Biochemist: The target is a bacterial CoA-binding protein: MKPTIAIVGASTNRSKFGNRAVRAYARQGYDVYPIHPQAQTVEGLRAYPTIQDVPVAELDRVSFYVPPAVGLQVIGDVAKKQVREVWLNPGAESPELIAKGQALGLNMVVACSIVDIGEDPHRLDPR

The starting design is an 84-residue minibinder: MILEKLRELYEEALRILRSSGSSSSSENARELQREFLRILEAFRSGKIRQVRERLMKLYSRFPDREFKRVINRMFSEVEKYLSQ

Where do they meet?

Structural biologist: The binder's third and fourth helices cover the target's stretch from Val109 to His122, along with nearby residues such as Trp87, Pro90 and Glu93. All structures and outcomes here are computed, with each swap's effect inferred from the predicted interface rather than measured.

Biochemist: Would the binder swap S76E be predicted to bind less well than the starting design?

Structural biologist: Yes, far less well. Ser76, on the fourth helix, hydrogen-bonds to the backbone of target Cys112, whereas the variant finds no reliable binding position. A negative charge may be unwelcome so near the target's Glu93.

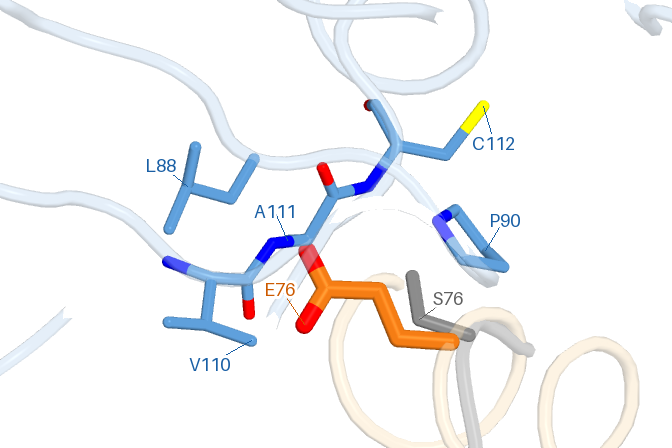
S76E overlaid on the earlier pose near Pro90 and Cys112, with the old side chain gray, the new one orange and target residues blue. Each close-up shows one of several predicted models, with close polar atoms joined by dashes; the text goes by what most predictions agree on, which may be fewer bonds.

Biochemist: Is N72V bad news for predicted binding?

Structural biologist: Yes, it suffers badly. Asn72, also on the fourth helix, rests against target Cys112 and Val115 and hydrogen-bonds to the Cys112 backbone. Valine's side chain cannot make that bond, which may be why no convincing complex emerges.

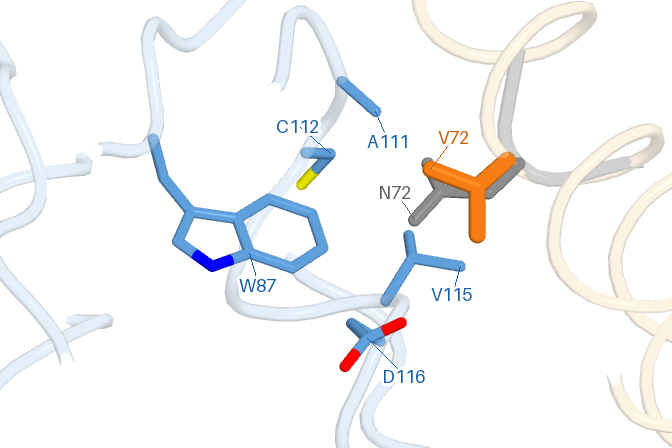
N72V overlaid on the earlier pose near Cys112 and Val115.

Biochemist: True or false: R52V changes predicted binding very little.

Structural biologist: False; it deteriorates. Arg52, on the third helix, lies against target His122 and hydrogen-bonds to it. Valine keeps only the packing, and new contacts along the fourth helix apparently don't compensate.

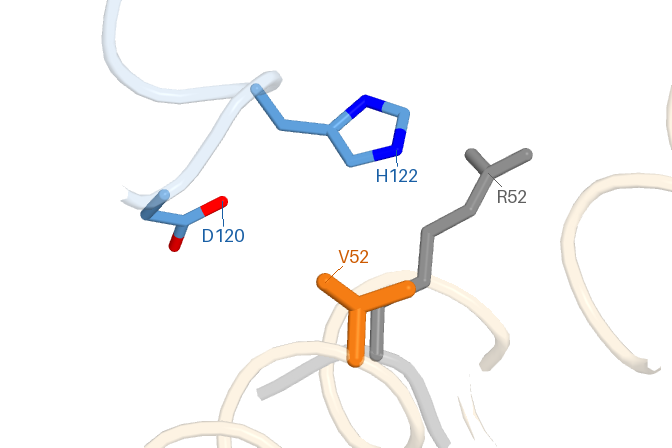
R52V beside target Asp120 and His122.

Biochemist: Would N72T be expected to weaken binding?

Structural biologist: Yes, greatly, and its placement on the target is uncertain. Threonine is polar, but its short, branched side chain probably cannot reach the target's Cys112 backbone as asparagine does.

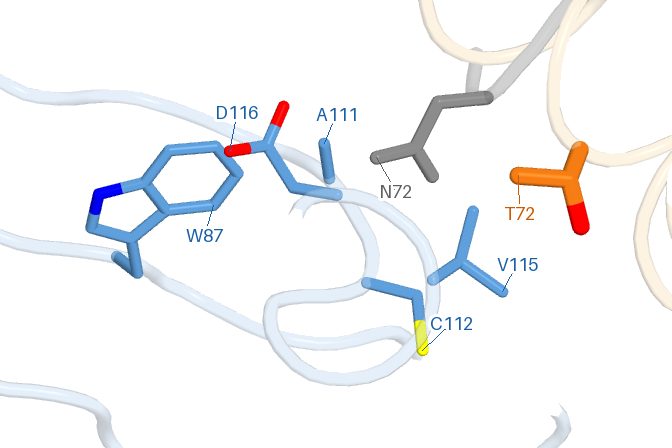
N72T with target Ala111, Cys112 and Val115.

Biochemist: Does N72Q spell trouble in the prediction?

Structural biologist: Yes, serious trouble, with no dependable binding position. Glutamine keeps the amide but adds a carbon, so the bond to target Cys112 seems to need the right reach as well as the right chemistry.

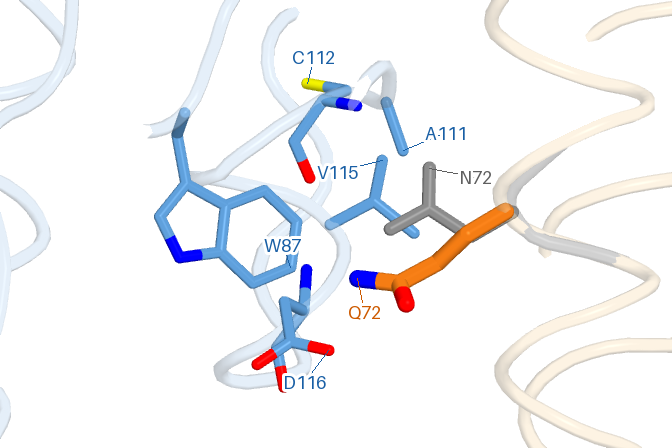
N72Q overlaid on the earlier pose near Cys112 and Val115.

Biochemist: True or false: K80M leaves modelled binding much as it is.

Structural biologist: False; it falls sharply. Lys80, near the end of the fourth helix, forms a salt bridge with target Glu93. Methionine is similarly long but uncharged, and the complex becomes uncertain, suggesting that the charge matters. The starting sequence is still the working design.

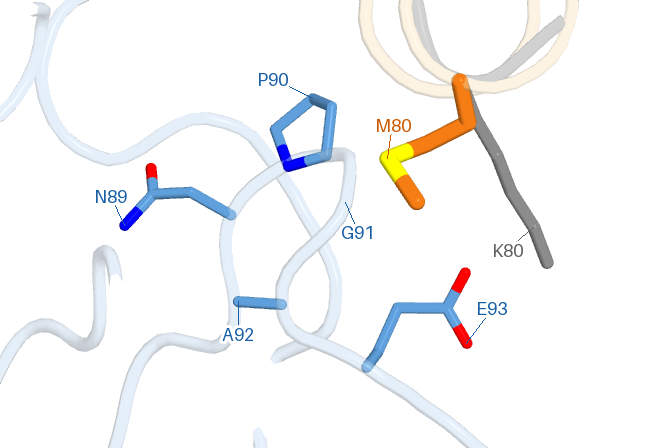
K80M overlaid on the earlier pose near Pro90 and Glu93.

Biochemist: Would F75Y bind less well than the working design?

Structural biologist: No, it is predicted to bind far better. Phe75, on the fourth helix, sits against target Val115 and Pro121. Tyrosine keeps that packing, meets Asp120 and hydrogen-bonds to it, while binder Met56 gains contact with target Glu119. The hydroxyl probably helps by giving the carboxylate a partner without disturbing the ring's fit. F75Y enters the working design.

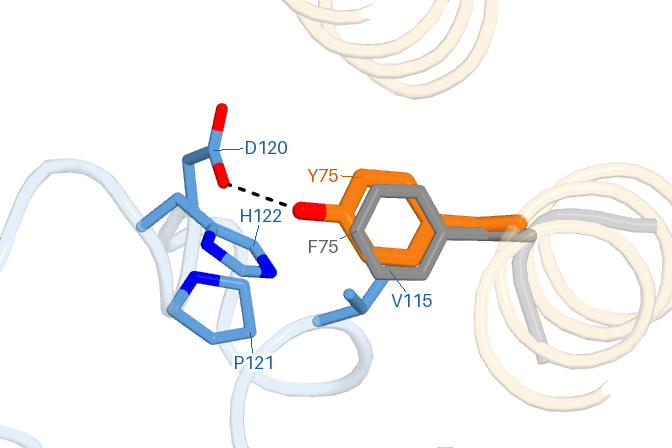
F75Y among target Val115, Asp120 and Pro121.

Biochemist: Is M56V bad news for the modelled interaction?

Structural biologist: Yes, very bad. Met56 extends from the third helix across target Val115, Gly118, Glu119 and Asp120; valine reaches only Asp120. Despite some new contacts elsewhere, binder Tyr75 loses its bond to Asp120, and binder Arg69 its salt bridge to target Asp116. Valine looks too short to fill this space.

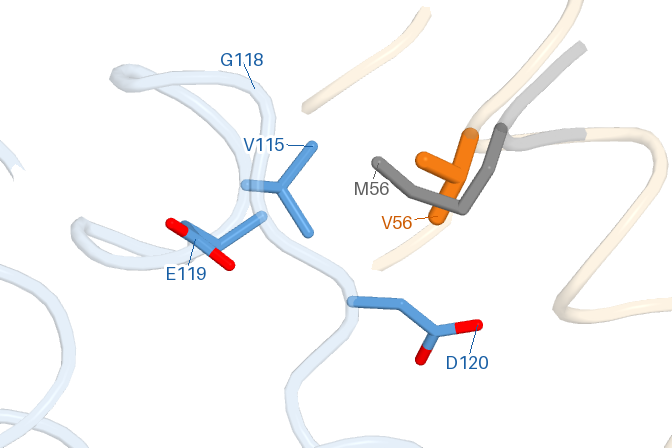
M56V beside target Val115, Gly118, Glu119 and Asp120.

Biochemist: True or false: N72Y makes little difference to expected binding.

Structural biologist: False; it drops steeply, and no credible complex forms. In the working design, Asn72 nestles among target Ala111, Cys112 and Val115, still bonded to the Cys112 backbone. An aromatic ring is probably too bulky there.

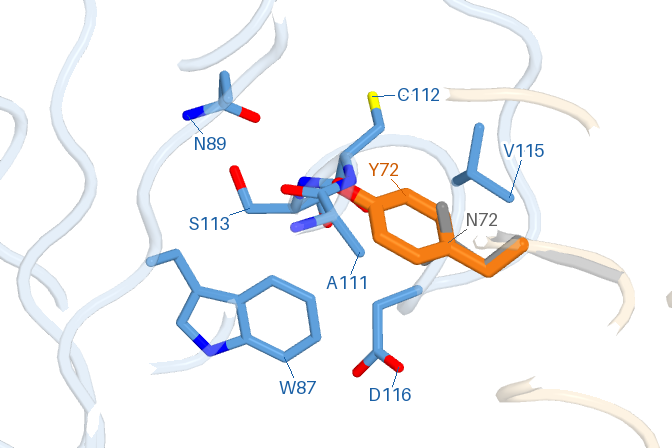
N72Y overlaid on the earlier pose near Ala111, Cys112 and Val115.

Biochemist: Would the M56I variant be a poorer binder?

Structural biologist: Yes, much poorer by prediction. Isoleucine retains target Val115 and Asp120 but misses Gly118 and Glu119, and binder Tyr75 trades its hydrogen bond to Asp120 for one to target His122. As with valine, hydrophobicity alone seems no substitute for methionine's flexible, unbranched reach.

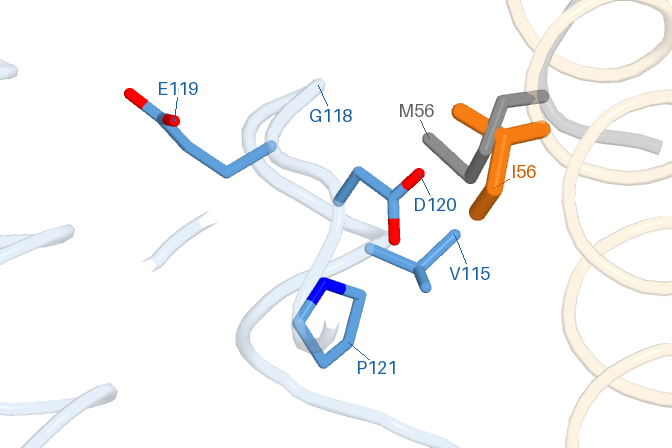
M56I beside target Val115, Gly118, Glu119 and Asp120.

Biochemist: Is R52L bad news?

Structural biologist: No, the prediction is neutral. Leucine lies against target His122 without arginine's hydrogen bond, and binder Arg49 now touches His122 too. So that bond looks dispensable. Leucine may fare better than valine through its length or its suitability for helices, though valine was tried before F75Y. The working design keeps Arg52.

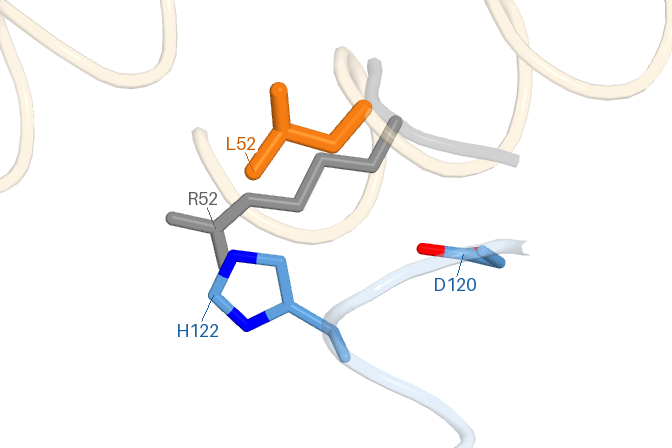
R52L beside target Asp120 and His122.

Biochemist: True or false: R52P hardly alters computed binding.

Structural biologist: False; it worsens greatly. Proline makes no lasting contact with target His122 or anything else on the target. The binder's Tyr75 also loses its bond to Asp120, and its Arg69 the salt bridge to Asp116. Proline lacks the backbone NH that helices use, so it may distort the third helix.

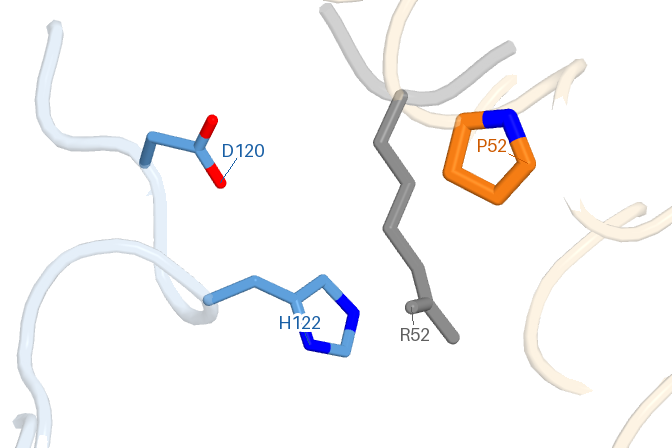
R52P with target Asp120 and His122.

Biochemist: Would N72L be predicted to bind less well?

Structural biologist: Yes, far less well, with no trustworthy position on the target. Leucine is close to asparagine in shape, but its side chain cannot bond to the target's Cys112 backbone. Together with the other swaps here, that suggests both size and an amide are needed.

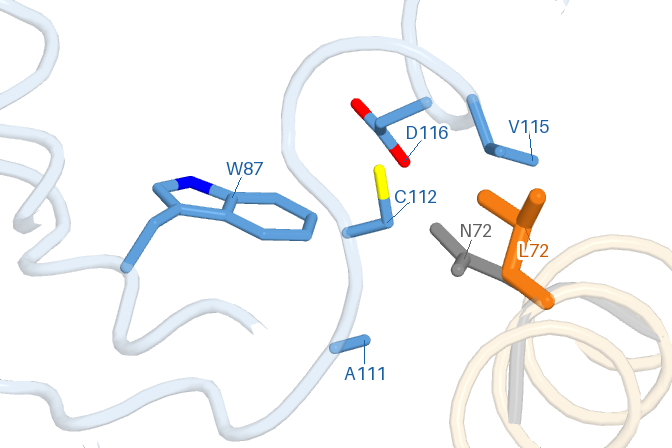
N72L overlaid on the earlier pose near Ala111, Cys112 and Val115.

Biochemist: Does Y59H bode ill for binding?

Structural biologist: No, it's good news: predicted binding rises. Tyr59, on the third helix, hydrogen-bonds to the backbone of target Val115 and Asp116 and touches both, plus Gly118. Histidine keeps the Val115 bond and rests against Val115 and Asp116. Having fewer contacts doesn't explain the gain, though the smaller ring may fit more comfortably. Y59H joins F75Y in the working design.

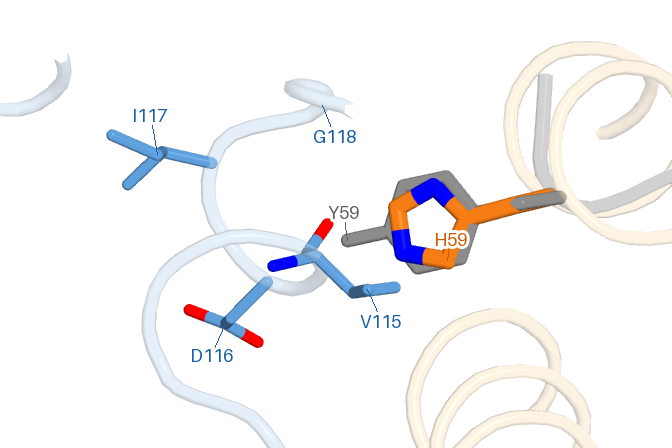
Y59H beside target Val115, Asp116 and Gly118.

Biochemist: True or false: S76F has little effect on predicted binding.

Structural biologist: False; it improves. In the working design, Ser76 touches target Pro90 and bonds to the Cys112 backbone. Phenylalanine gives up that bond but spreads over Asn89, Pro90, Glu93, Val110, Ala111 and Cys112, and the broader packing probably outweighs the loss. In hindsight, glutamate's problem was more likely its charge than its size or the missing serine bond. S76F is carried forward.

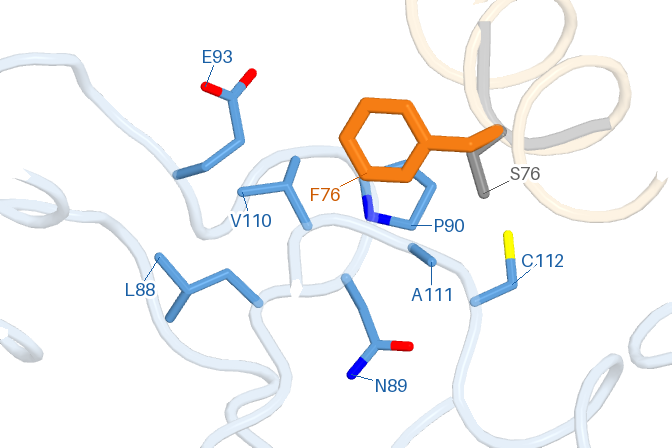
S76F among target Asn89, Pro90, Glu93, Val110, Ala111 and Cys112.

Biochemist: Would E66S bind less well than the working design?

Structural biologist: No, about as well, according to the prediction. At this position on the fourth helix, neither glutamate nor serine stays in touch with the target. Binder Arg73 gains packing and a backbone hydrogen bond with target Val110, but to no clear benefit, so Glu66 stays.

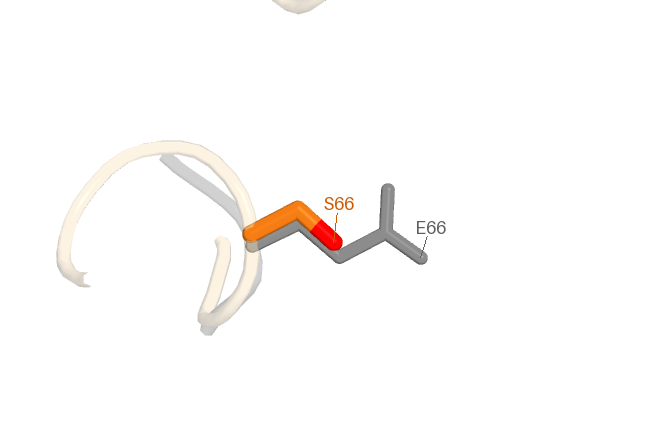
E66S, with no target residue close enough to be drawn.

Biochemist: Which design comes out best overall?

Structural biologist: The one carrying Y59H/F75Y/S76F. Its interface is modelled with confidence, and it is predicted to bind far better than the start, with the largest step coming in the F75Y round.

Its sequence is: MILEKLRELYEEALRILRSSGSSSSSENARELQREFLRILEAFRSGKIRQVRERLMKLHSRFPDREFKRVINRMYFEVEKYLSQ

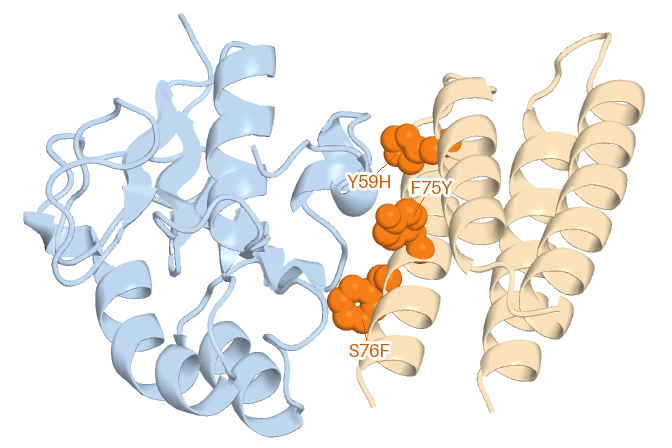
The whole final complex, with the target pale blue, the binder pale orange and the Y59H/F75Y/S76F side chains as orange spheres.

Biochemist: So what does this target want from a binder?

Structural biologist: On the binder's fourth helix, the predictions favor asparagine at 72, whose short amide reaches the target's Cys112 backbone; tyrosine at 75, packing against Val115 and Pro121 while bonding to Asp120; phenylalanine at 76, covering the patch around Pro90 and Ala111; and positively charged lysine at 80, opposite Glu93. Binder Arg69 and Glu79 also meet the target, at Trp87 and at Pro90 and His122 respectively, but neither was varied.

On the third helix, they favor a long side chain such as arginine or leucine at 52, against target His122; flexible methionine at 56, spanning Val115 to Asp120; and histidine at 59, bonding to the Val115 backbone.

They disfavor valine or proline at 52, beta-branched side chains at 56, every replacement tried at 72, a negative charge at 76 and loss of the positive charge at 80.